Mutating a nanobody against the MGS-like domain of carbamoyl phosphate synthase

The target was the MGS-like domain of the carbamoyl phosphate synthase large chain from Latilactobacillus sakei subsp. sakei: MHLPSHGNVLMTVTNQDKAQALALAERFREVGYQIIATPGTTQQFKAAGIPVQQVDKINATSGDLLDKIKAGHIQLVINTTGLNEAPQVAKDSIVIRQTAIEHGIPLLTSLDTTDAILTVLESQSLLTKPL

Starting nanobody, numbered sequentially along its chain: QVQLQESGGGLVQAGGSLRLSCAASGNIRSIRVAGWYRQAPGKEREFVAGIFSYAPPLYADSVKGRFTISRDNAKNTVYLQMNSLKPEDTAVYYCAVRVLPPGSYVPSDFYWGQGTQVTVSS

All structures were computed, so every effect on binding is a prediction, not a measurement.

The first variant combined R32Q in CDR1 with P107I in CDR3. R32 had formed a salt bridge with target E26, while P107 grazed target R29 and E30. The predicted grip on the target tightened, and this variant became the parent sequence. Q32 only brushed target R29 and E30, but I107 packed against E30, so added packing may have outweighed the lost salt bridge.

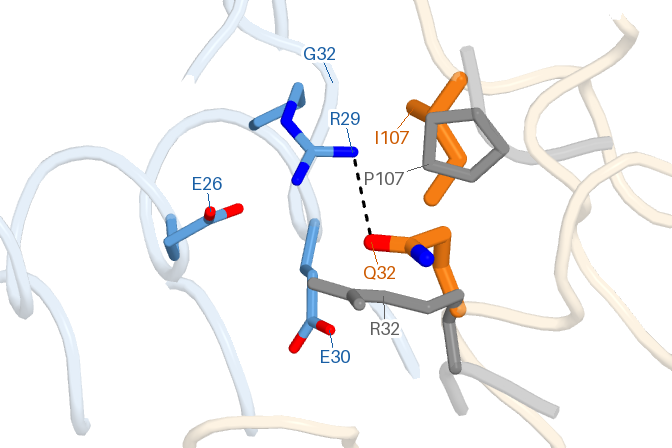
R32Q and P107I near target E26, R29 and E30, with old side chains gray, new ones orange and target residues blue. These views use one predicted model apiece and draw its polar contacts as dashes; some don't hold up in repeat predictions, and the text doesn't count them.

V33S and V106L changed valines that rested on target E30 and Q34, respectively. Following these mutations, the binder was predicted to bind far less tightly. No reliable pose emerged. Serine may have offered too little nonpolar surface to the carbon stem of target E30.

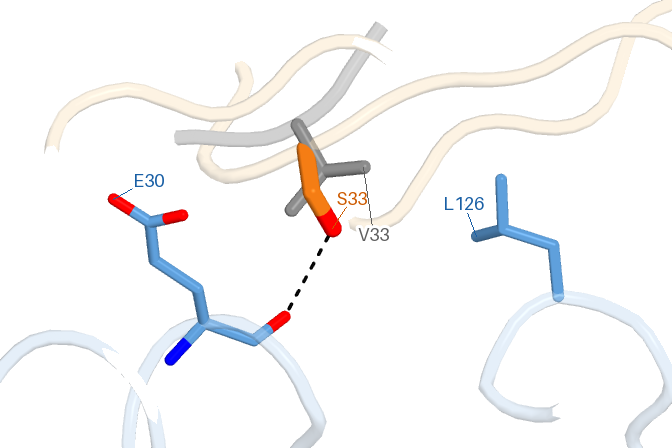
V33S with target E30 and L126.

R29I and F110Q replaced binder R29, which skimmed target P51, and F110, which lightly touched target S125, L126 and T128. Swapping them in left a much weaker predicted binder. Its placement was uncertain, and such faint original contacts did not explain the loss.

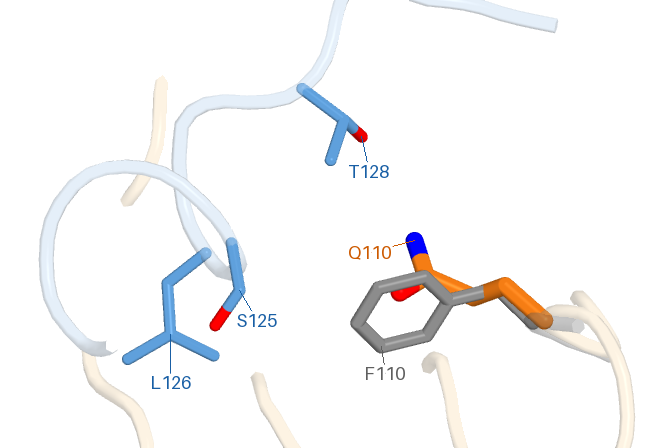
F110Q overlaid on the parent pose, with target S125, L126 and T128.

Q32R, V33S and I107P altered three residues around target E30. The modelled grip loosened greatly, with no dependable pose. This was the starting sequence plus V33S, and the start had shown a defined interface, which pointed to the serine as a liability.

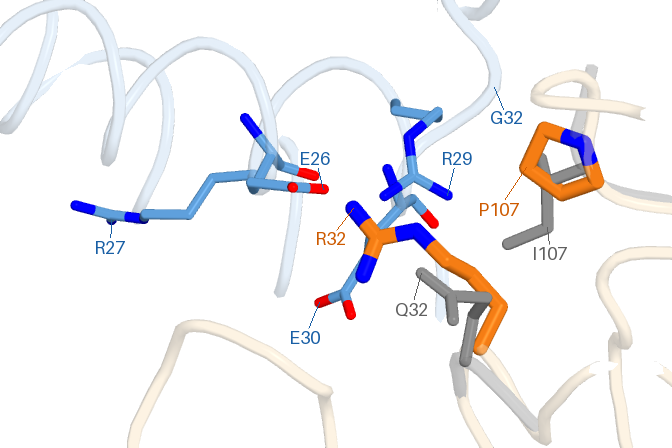
Q32R and I107P overlaid on the parent pose, near target E26, R29 and E30.

Y54L in CDR2 came with Y105N and V106I. Y54 had packed against target E26 and E30, with a backbone hydrogen bond to E30; Y105 lay on target P51 and V106 on target Q34. Following these changes, binding was predicted to be less tight, so the parent sequence stayed. L54 packed on target E26 and R27, N105 kept P51 and made a backbone hydrogen bond to target R29, and I106 merely grazed that arginine. Lost contact with target E30 and Q34 may have outweighed the new bond.

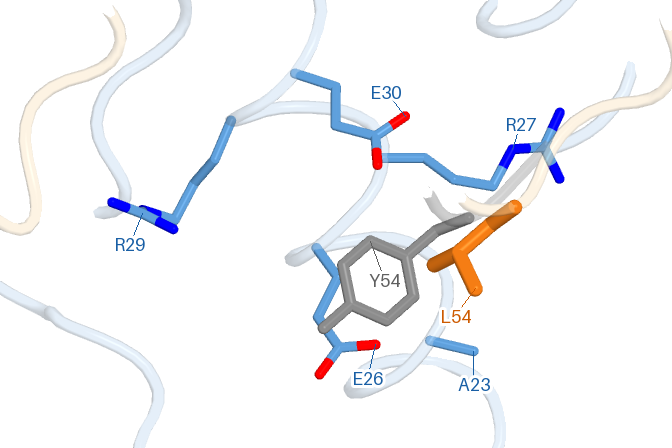
Y54L beside target E26, R27 and E30.

S53F, Y105V and F110L removed a serine hydrogen-bonded to target E30, the ring on target P51 and the ring near target L126. The swaps gave a far weaker predicted binder, which could not be placed with confidence. Phenylalanine could not supply the serine's hydroxyl bond, one plausible cause.

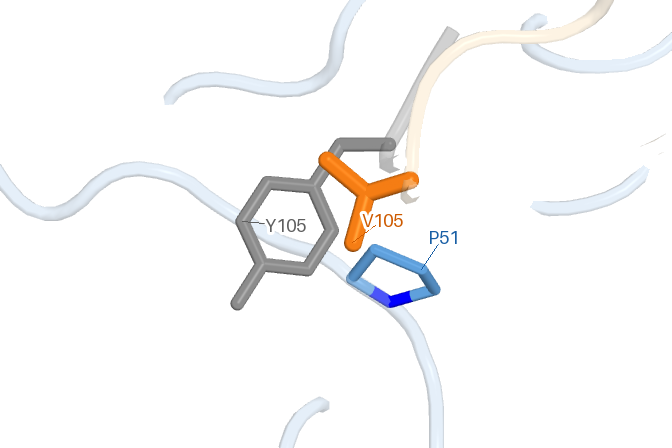
Y105V overlaid on the parent pose, with target P51.

Q32R, V33I and I107P revisited the residues around target E30. The computed grip loosened sharply, and the pose was unresolved. This variant differed from the start only by V33I, suggesting little room for even one extra carbon there.

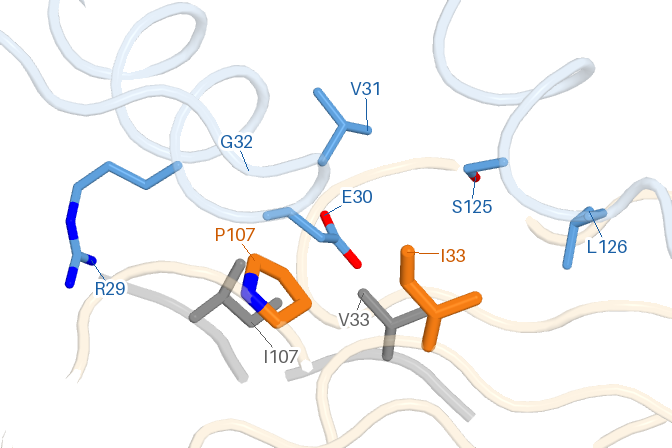
V33I and I107P near target R29, E30 and L126.

S53Y, A55R and Y105F changed the serine bonded to target E30, an alanine grazing target R27 and E122, and the tyrosine on target P51. Afterward, the binder was expected to bind much less tightly and lacked a credible pose. A ring at 53 may have crowded the site, and R55 may have been repelled by target R27.

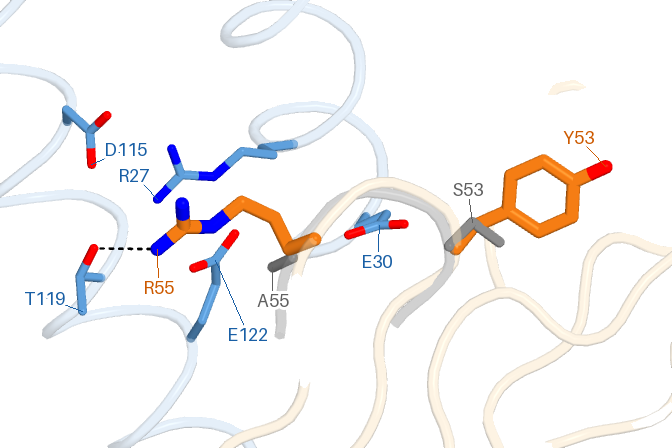
A55R and S53Y near target R27, E30 and E122.

F52V, Y54N and L58I all fell in CDR2. F52 had packed against target E30, E122 and L126, Y54 against E26 and E30, and L58 against S123 and L126. Introducing them made a far weaker predicted binder with an uncertain orientation. Valine was probably too short to bridge the two target helices as F52 had.

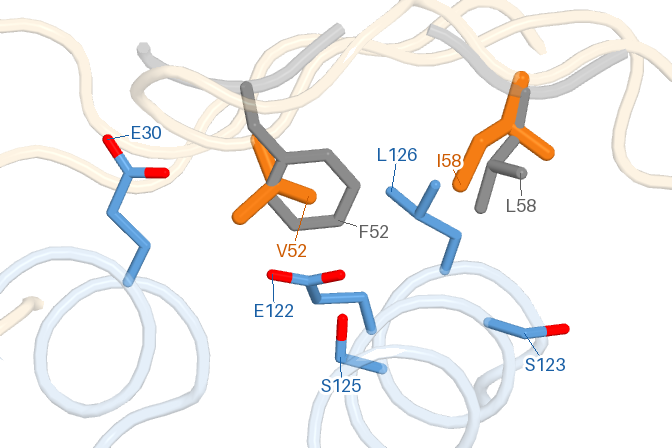
F52V and L58I overlaid on the parent pose, with target E30, E122, S123 and L126.

Y105F and F110P altered the CDR3 rings on target P51 and near target L126. The predicted grip slackened greatly, and no trustworthy pose was found. Proline may have distorted the loop, though the lost hydroxyl at 105 could also have mattered.

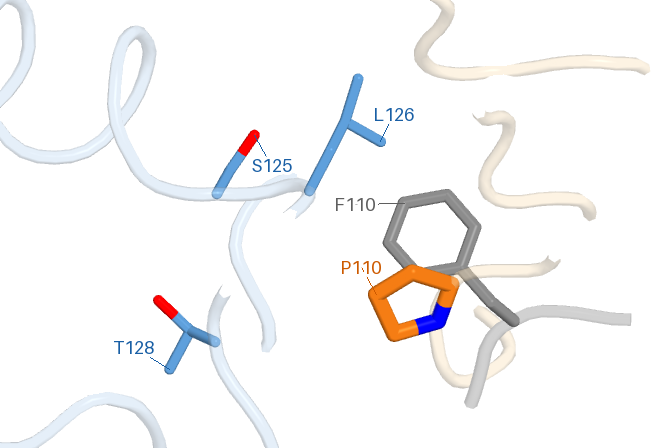
F110P with target S125, L126 and T128.

Q32R, V33K and Y105P replaced two residues at target E30 and the tyrosine on target P51. With these mutations, modelled binding was far less tight and the pose doubtful. Despite its complementary charge, lysine may have been too long for the space V33 filled.

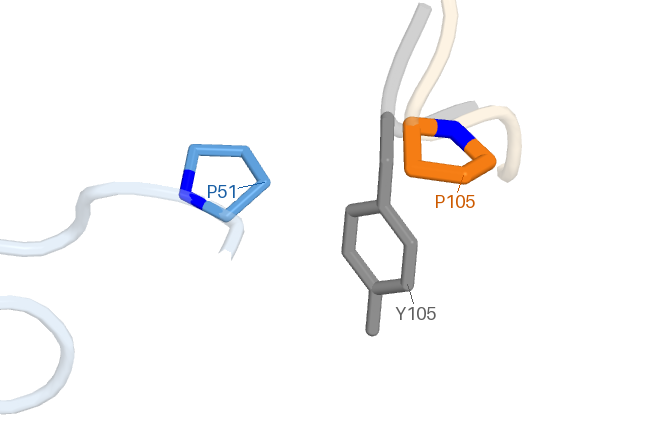
Y105P overlaid on the parent pose, with target P51.

L58K, R98T and I107S changed the leucine on target S123 and L126, an arginine lightly touching target E30 to G32 and S125, and the isoleucine on target E30. The exchange left a much weaker predicted binder with no settled pose. Two nonpolar contacts had been handed to polar side chains, probably at a cost in packing.

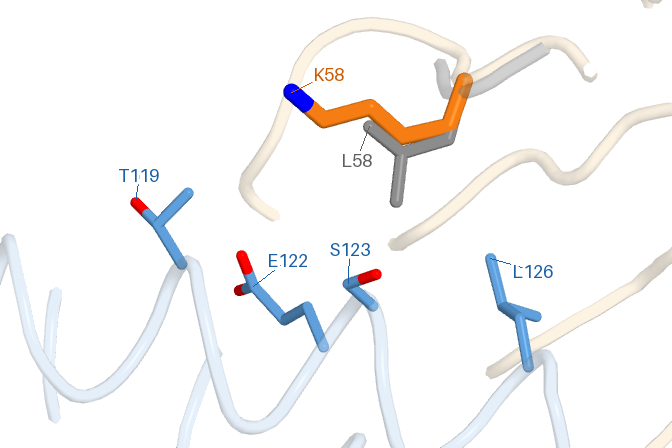
L58K overlaid on the parent pose, with target T119, E122, S123 and L126.

L58F, Y105T and F110W altered residues lying on target S123 and L126, on P51, and loosely beside L126, respectively. The predicted grip tightened, and this became the parent sequence. F58 extended its reach to target T119 and E122, and W110 packed on L126. T105 retained target P51 and made a backbone hydrogen bond to target R29, against which binder I107 now packed too. The larger rings likely covered more of the target helix, although no mutation was tested alone.

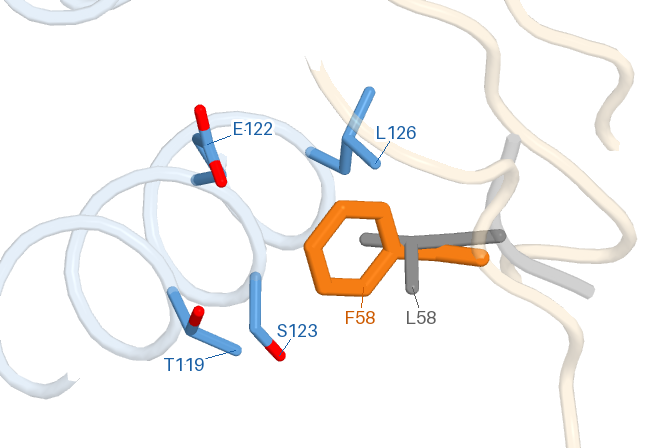
L58F with target T119, E122, S123 and L126.

Y54N, P56N and L100I replaced a tyrosine packed on target E26, R27 and E30, a proline without steady contact, and a leucine grazing target R29. Following them, the binder was predicted to bind more tightly, and all three were carried forward. N54 barely reached target R27, N56 brushed target E122, and I100 made no lasting contact. These contacts did not explain the gain, but a new hydrogen bond from binder Q32 to target E26 may have helped. The earlier loss involving Y54N thus seemed more attributable to F52V or L58I.

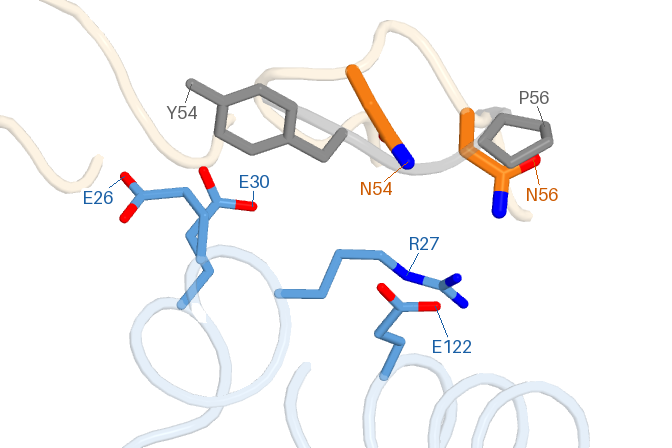
Y54N and P56N near target E26, R27, E30 and E122.

G50A, F52Y and F58Y enlarged a glycine skimming target L126 and the two rings packed on target E122 and L126. Swapping them in produced a far weaker predicted binder without a reliable pose. The added methyl and hydroxyl groups may not have fitted this closely packed patch.

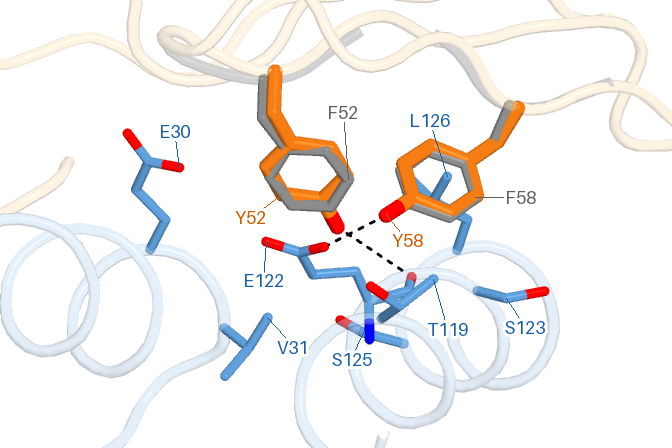
F52Y and F58Y with target E30, T119, E122 and L126.

Q32W, F58I and T105V replaced the glutamine hydrogen-bonded to target E26 and E30, the ring spanning target T119 to L126, and the threonine at target R29 and P51. The computed grip loosened greatly, leaving the pose in doubt. Tryptophan probably could not reproduce the glutamine's bonds, and isoleucine likely covered less of the helix.

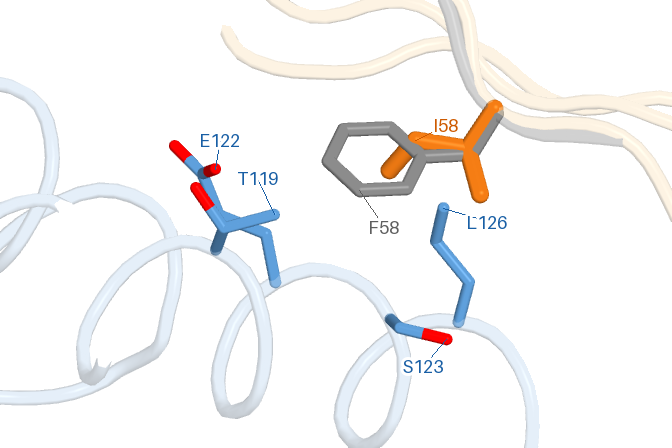
F58I overlaid on the parent pose, with target T119, E122, S123 and L126.

The best design carried R32Q, Y54N, P56N, L58F, L100I, Y105T, P107I and F110W. It was predicted to bind far more tightly than the start, with moderate confidence in its interface: QVQLQESGGGLVQAGGSLRLSCAASGNIRSIQVAGWYRQAPGKEREFVAGIFSNANPFYADSVKGRFTISRDNAKNTVYLQMNSLKPEDTAVYYCAVRVIPPGSTVISDWYWGQGTQVTVSS

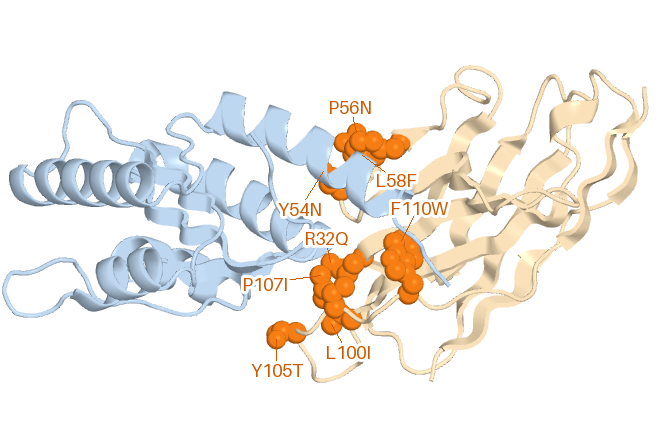
The final complex, with the target pale blue, the binder pale orange and mutated side chains as orange spheres.

The predictions favored a binder anchored on target E30 and L126. Around target E30, they favored hydrogen bonds from binder Q32, S53 and R98 and compact nonpolar packing from V33 and I107, with T105 meeting nearby target R29 and P51. Around target L126, they favored aromatic rings at binder F47, F52, F58 and W110, while framework Y37, R45 and W112 held the target's tail. Position 54 did not need a ring.

Since mutations came in groups, the warnings were less certain. The predictions argued against replacing binder V33 or F52, putting a ring at 53, placing isoleucine, lysine or tyrosine at 58, or giving up the aromatic side chain at 110.